# Side-chain requirements of a nanobody against a CHY-type domain

The site on this CHY-type domain-containing protein, from the Terrabacteria group, poses a mixed chemical problem. A binder must cover methionines and aromatic rings while accommodating nearby charges and satisfying polar loops that otherwise bond to water. All structures and binding outcomes described here are computed, and none is measured.

Target sequence: MPKVYGATVDQETRCTHYNTPFDVIAIKFKCCHKYYPCFKCHNESEKHRPKRWHSDEFDERAILCGVCGYEMPIETYMMTESCPECEAHFNNRCKFHYHHYFEI

Starting nanobody: QLQLVESGGGLVQPGGSLRLSCEASGFISDDDTTGWYRQAPGKQRELVAFIIGRDTTYYADSVKGRFTISRDNAKNTVYLQMNSLRPEDTAIYYCATKLLSDDENTPATVYWGKGTPVTVSS

In silico complex, binder last:
């Protein structure tokens, strides 16, 4: 499993900001290529301005399942409710946070 | 529950065109991701294209330049315009929508249509 930075609270990439049973993903940020559980974790830890993935980059493997360590393309994440490898279910809230990670 | 109904499939000759429609029974917002998958006999289901937001689209490499996804919010419908069709495009095409909400404590949900068959005769 790649290293996950930020304020993690367990081994499945939950953090102090988002820690429901469904908060099991981490996102690789375009600006630094580090996995963080959320944009708040990134922005609290890093001094650089975050950069977002453009739609022609959605084949980038930038989404980590914190349950099994599978890294998936952004395009796969956009259309899945659960991890393709371990079937861990993902949180529904992502649409209000997509603009922090992706150019939508 | 949200229901998705695909239409527009059929038999077409290579080089022909079809427009698939996916009509939703409830409101789908710009925040939701709606797209098309296809599955040929004996093969895994694969992503064809999706649309999110007003005009952000993604296409599988195998269909880039031939297929166009679009949305008509007034009709609650997403379209897949398929041009320059090839025998390898033969499959059942499924519409799917990932509904997203502002409730941070619920699991994500993907709704699937029943599919519309497309056959491209060689």
């Amino acid at each position: 499993m790649p290293k996950v930075y930020g304020a993690t609270v367990d081994q499945e990439t939950r953090c102090t900001h988002y820690n429901t049973p469904f908060d099991v993903i981490a996102i690789k940020f375009k600006c630094c290529h580090k996995y963080y559980p959320c944009f708040k974790c990134h922005n609290e830890s890093e001094k650089h301005r975050p950069k977002r993935w453009h739609s022609d980059e959605f084949d980038e493997r930038a989404i980590l399942c914190g349950v099994c360590g599978y890294e998936m393309p952004i395009e796969t994440y956009m259309m899945t409710e659960s991890c393709p490898e371990c079937e861990a279910h993902f949180n529904n809230r992502c649409k209000f946070h997509y603009h922090h990670y992706f150019e939508i | 529950q949200l229901q998705l109904v695909e239409s527009g499939g059929g038999l077409v000759q290579p080089g022909g065109s079809l427009r698939l429609s996916c009509e939703a029974s409830g409101f789908i917002s710009d925040d939701d991701t709606t797209g098309w998958y296809r599955q040929a006999p004996g093969k895994q289901r694969e992503l064809v294209a999706f649309i999110i937001g007003r005009d952000t689209t993604y296409y599988a490499d195998s269909v880039k330049g031939r297929f166009t996804i679009s949305r008509d919010n007034a009709k609650n419908t997403v379209y897949l315009q398929m041009n320059s069709l090839r025998p390898e495009d033969t499959a059942i095409y499924y519409c799917a929508t990932k509904l997203l909400s502002d409730d941070e404590n619920t699991p994500a949900t993907v709704y699937w249509g029943k599919g519309t068959p497309v056959t491209v005769s060689s």

Numbering is sequential along each chain, without an antibody scheme. Substitutions are always in the binder, and each design is compared with its parent, the best design so far.

Initially, the binder's CDR1, CDR2 and nearby framework cover target Glu75, Met78, Met79, Lys95 and Tyr98, all in helices. CDR3 follows the target loop from His89 to Arg93.

## 1. F50Y/A96K/P107T

F50Y/A96K/P107T is predicted to diminish binding greatly. In the parent, binder Phe50 rests against target Phe58, Glu75, Met78 and Met79, Ala96 grazes target Met79, and Pro107 meets target Phe22 and His89. The variant cannot be placed reliably. A hydroxyl or charge near the methionines may be costly, as may losing the rigid proline.

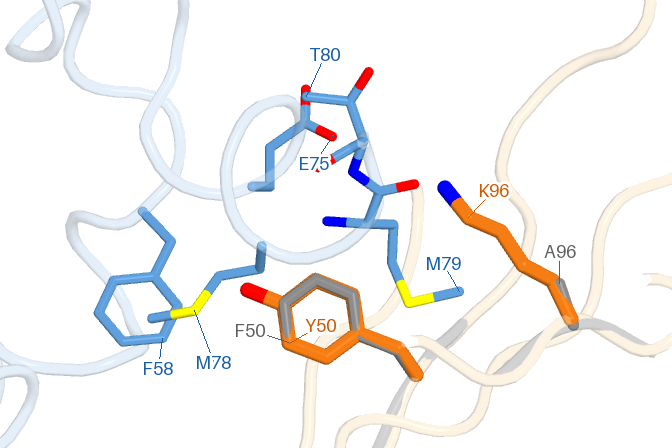
F50Y and A96K overlaid on the parent's pose, with old side chains gray, new ones orange, and target Phe58, Glu75, Met78 and Met79 blue. Each close-up shows one of several predicted models, with close polar atoms joined by dashes; the text follows the consensus of the predictions, so the two can differ.

## 2. Y58F

Y58F leaves computed binding about the same, and the parent stays. Either ring at this CDR2 position lies against target Phe58 and Glu75, suggesting that the hydroxyl adds little.

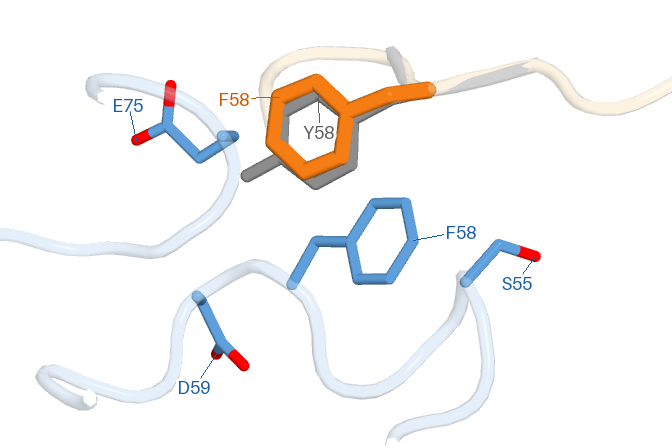
Y58F beside target Phe58 and Glu75.

## 3. Y58L

With Y58L, the nanobody is less likely to bind, by the model. No dependable pose emerges. Since phenylalanine is tolerated, a flat ring probably covers target Phe58 and Glu75 better than a branched aliphatic chain.

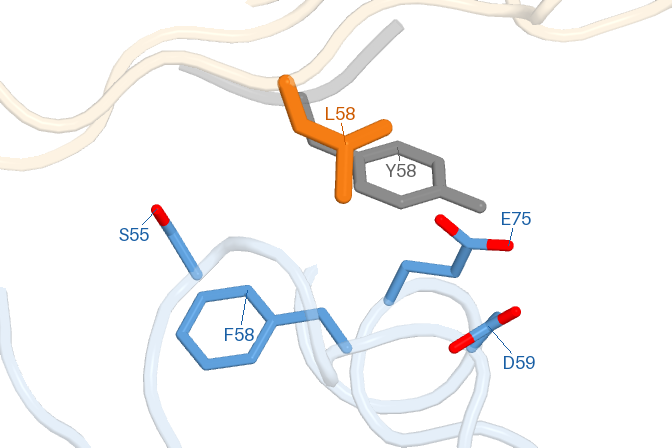
Y58L with target Ser55, Phe58, Asp59 and Glu75.

## 4. D102E

D102E is predicted to boost binding and is carried forward. In CDR3, Asp102 only brushes target Lys95, whereas Glu102 settles against target Cys94. The charge is unchanged, so the gain plausibly comes from the reach of the extra methylene.

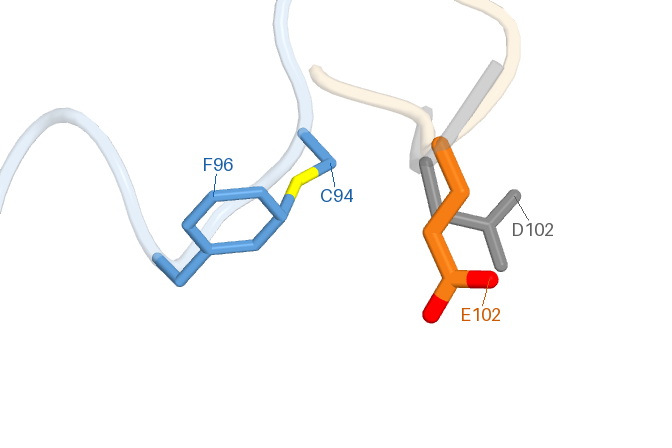
D102E near target Cys94 and Phe96.

## 5. T109K

Computed binding goes up with T109K, which joins D102E in the parent. Both side chains at this CDR3 position make only marginal contact with target Glu81. Longer-range attraction between lysine and that carboxylate is possible, but the contacts alone do not explain the gain.

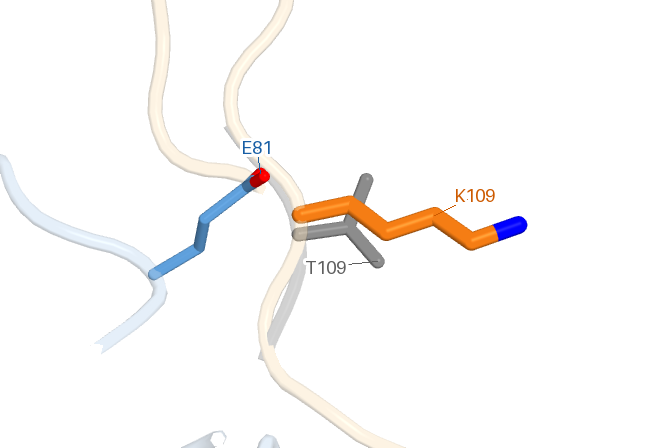
T109K beside target Glu81.

## 6. L99V/D103T/T106I

L99V/D103T/T106I is expected to bind about as well as the parent and is not kept. CDR3 positions 99 and 103 remain at the fringe of target Asn92. Binder Ile106 trades threonine's side-chain hydrogen bond to Asn92 for packing while retaining the bond between backbones, which may explain the tolerance.

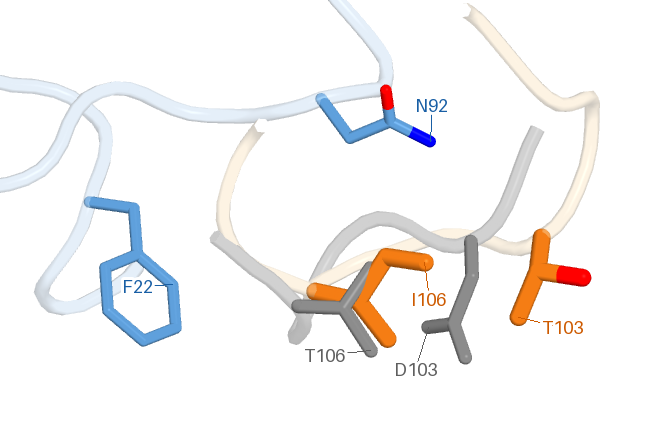
T106I and D103T with target Phe22 and Asn92.

## 7. T33V/L100E/E104T

T33V/L100E/E104T sends computed binding sharply down. Binder Leu100 lies against target Lys95 and Tyr98, but Glu100 keeps only Lys95. Binder Thr104 gives up a salt bridge to target Arg93, although it adds a backbone hydrogen bond to target Thr20. In CDR1, Val33 reaches target Met78 as well as Met79. The lost ring contact and charge pair may outweigh these additions.

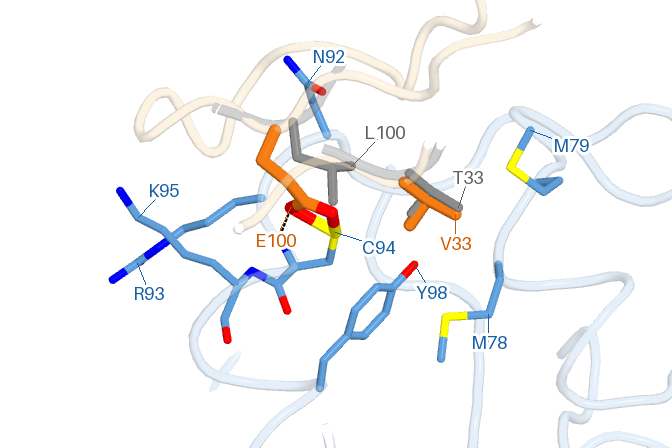
L100E and T33V with target Met78, Met79, Lys95 and Tyr98.

## 8. N105G

N105G makes no appreciable difference to predicted binding, so the parent stands. Binder Asn105 skims target Thr20 and Phe22, while Gly105 hydrogen-bonds through its backbone to target Asn91. Binder Ser101 gains a backbone bond with target Cys94, but binder Glu104 stops packing against target Arg93. These changes may cancel.

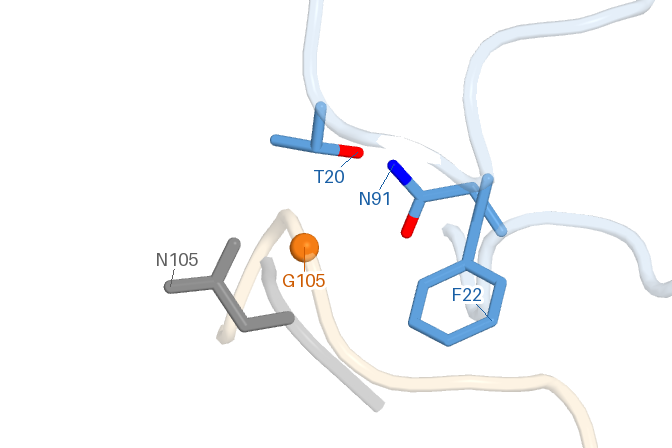
N105G near target Thr20, Phe22 and Asn91.

## 9. T56N/Y58E/L99D

By the model, T56N/Y58E/L99D is far less likely to bind. Its placement is unresolved. Binder Thr56 and Leu99 are peripheral in the parent, whereas Y58E replaces a contacting ring with a carboxylate beside target Glu75. Lost packing and repulsion are plausible causes, though no substitution is isolated.

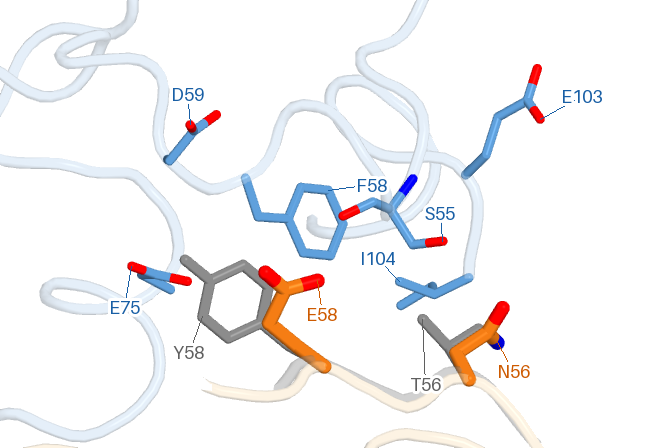
Y58E and T56N with target Ser55, Phe58, Asp59 and Glu75.

## 10. I52F/T56I/A108G

I52F/T56I/A108G is expected to be a much weaker binder, and it yields no trustworthy complex. In the parent, Ile52 fits against target Tyr98 and Ile104, Thr56 lies nearby, and Ala108 touches target Glu81 while bonding to the backbone of target Phe90. Larger residues could crowd CDR2, and glycine could loosen CDR3.

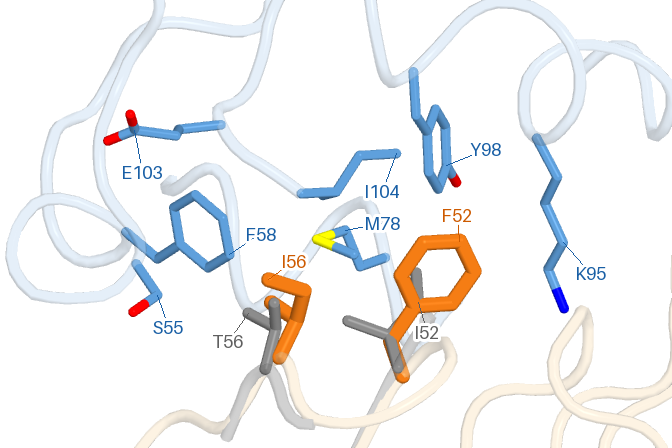
I52F and T56I with target Phe58, Tyr98 and Ile104.

## 11. S29V/G35T/L100F

Computed binding falls steeply with S29V/G35T/L100F, leaving the pose uncertain. In the parent's CDR1, Ser29 has no consistent partner and Gly35 just reaches target Met79. Added bulk at position 35, or where binder Leu100 meets target Lys95 and Tyr98, may prevent a close fit.

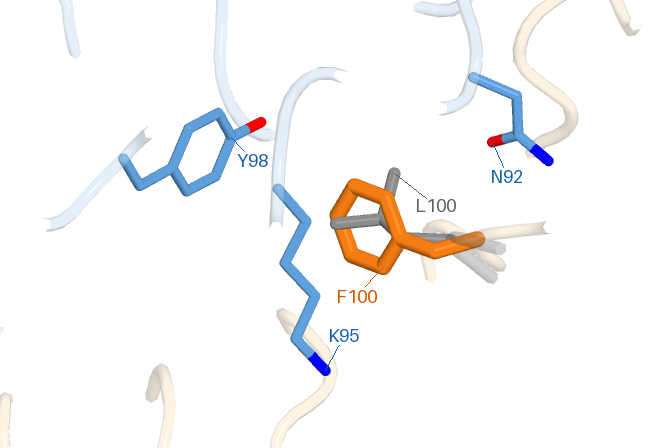
L100F beside target Asn92, Lys95 and Tyr98.

## 12. T56F/E104I/T106H

T56F/E104I/T106H is predicted to diminish binding severely. Binder Phe56 gains packing against target Ser55, Phe58 and Ile104, but positions 104 and 106 lose their hydrogen bonds to target Asn91 and Asn92 and the salt bridge to Arg93. Elsewhere, binder Tyr58 and Ala108 gain contacts while Phe50 and Ile52 lose some, suggesting an unfavorable shift across the interface.

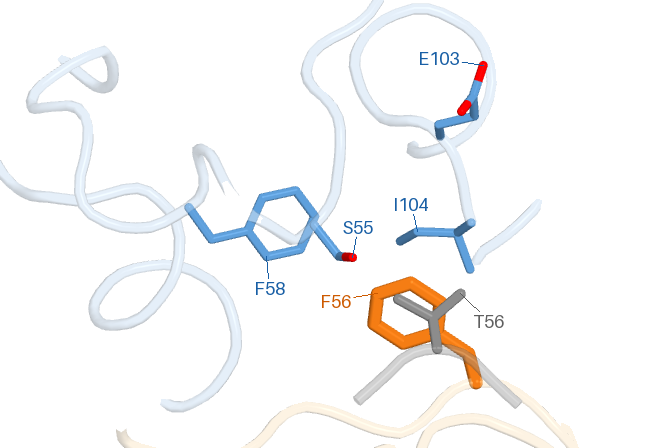
T56F with target Ser55, Phe58, Glu103 and Ile104.

## 13. L99K/D103T/N105G

L99K/D103T/N105G is more likely to bind, by the model, and becomes the parent. Binder Gly105 again bonds to target Asn91, Thr103 has no persistent contact, and Lys99, like leucine, only grazes target Asn92. N105G alone is neutral in design 8, so the gain appears to need at least one companion. A less negative CDR3 might help, but the contacts do not settle the cause.

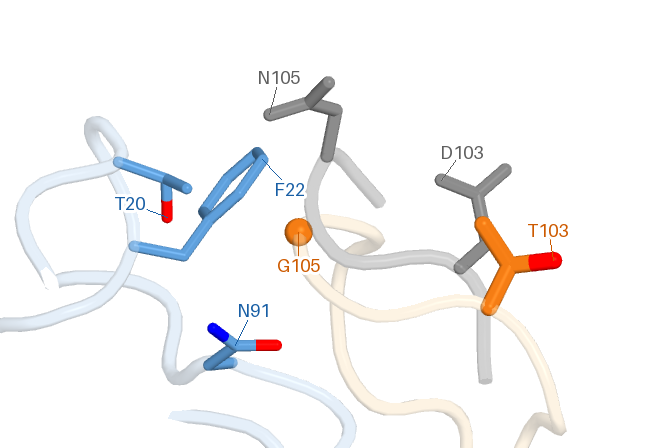
N105G and D103T with target Thr20, Phe22 and Asn91.

## 14. G35F/T57V/K99H

With G35F/T57V/K99H, a far weaker binder is expected, and no reliable arrangement is found. The parent's Gly35, Thr57 and Lys99 lightly touch target Met79, Ser55 and Asn92, respectively. As in design 11, crowding at binder position 35 is a possible but unisolated cause.

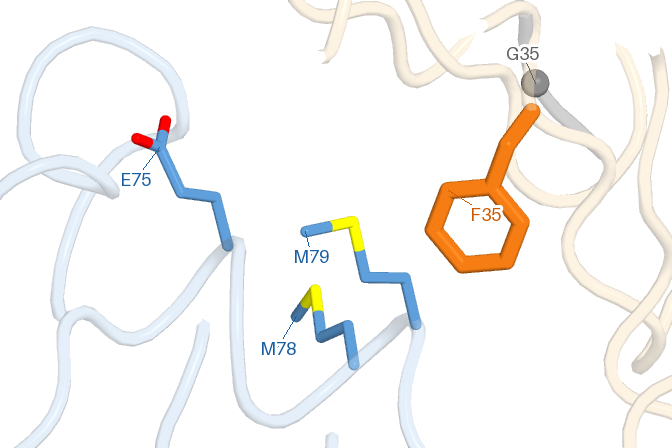
G35F near target Glu75, Met78 and Met79.

## 15. T56W

T56W alone lowers computed binding greatly. Tryptophan presses against target Ser55 and Ile104, which threonine scarcely reaches, while binder Lys98 loses its hydrogen bond to target Tyr98. Bulk at this edge of CDR2 may disturb the fit elsewhere, consistent with design 12.

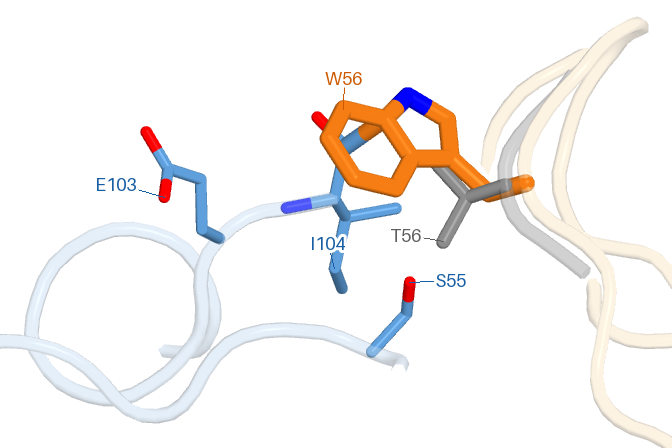
T56W beside target Ser55, Glu103 and Ile104.

## 16. F50V/E104A/T106N

The model makes F50V/E104A/T106N much less likely to bind. Binder Val50 retains target Met79 but loses Phe58, Glu75 and Met78, and binder Lys98 no longer packs against target Thr80. Binder position 104 remains marginal, and Asn106 keeps the backbone bond to target Asn92. Loss of the ring is therefore the likeliest explanation, although it is not tested alone.

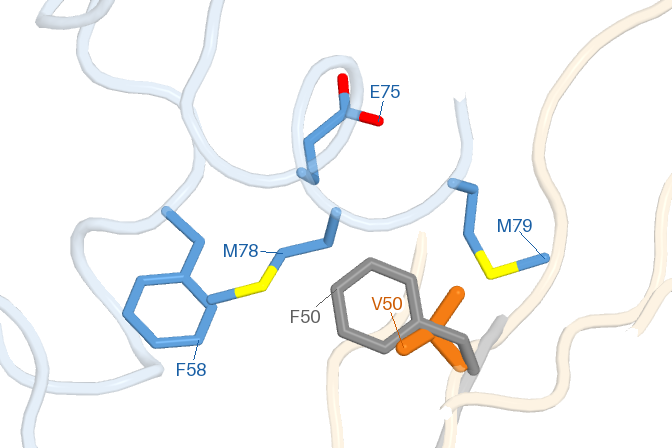
F50V with target Phe58, Glu75, Met78 and Met79.

## The resulting nanobody

Design 13 ranks highest, carrying L99K/D102E/D103T/N105G/T109K, all in CDR3. It is expected to be a much stronger binder than the start, with moderate confidence in its modelled interface.

Final sequence: QLQLVESGGGLVQPGGSLRLSCEASGFISDDDTTGWYRQAPGKQRELVAFIIGRDTTYYADSVKGRFTISRDNAKNTVYLQMNSLRPEDTAIYYCATKKLSETEGTPAKVYWGKGTPVTVSS

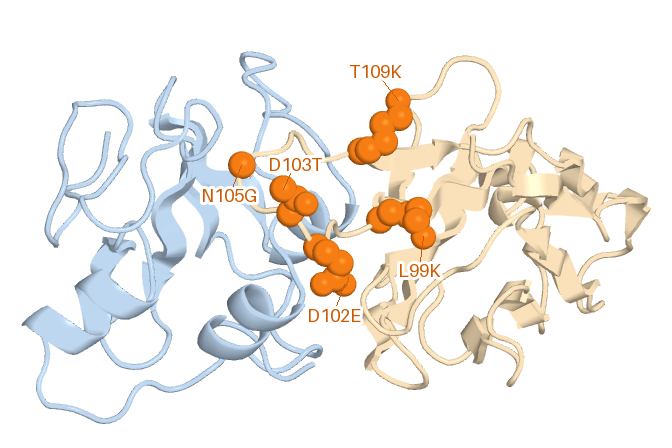
The final complex, with the target pale blue, the binder pale orange and side chains differing from the start as orange spheres.

## What the target asks of a binder

The predictions favor aromatic rings at binder positions 50 and 58: phenylalanine at 50 over target Met78 and Met79, and tyrosine or phenylalanine at 58 against target Phe58 and Glu75. The best design also keeps nonpolar Ile52 against target Ile104, Leu100 against target Lys95 and Tyr98, and Lys98 bonded to the backbone of target Tyr77 and Thr80.

Binder residues 105 to 108 hold the target loop from His89 to Asn92 largely through backbone hydrogen bonds, with Pro107 supplying packing. Predicted gains arise around this stretch, from glutamate at 102, lysine at 109, and Lys99, Thr103 and Gly105 together.

The predictions disfavor losing either ring or placing a large aromatic at binder position 56. Less certainly, because the evidence comes from combined substitutions, they also argue against enlarging Gly35 or Ile52 and against acidic side chains at 58 or 100.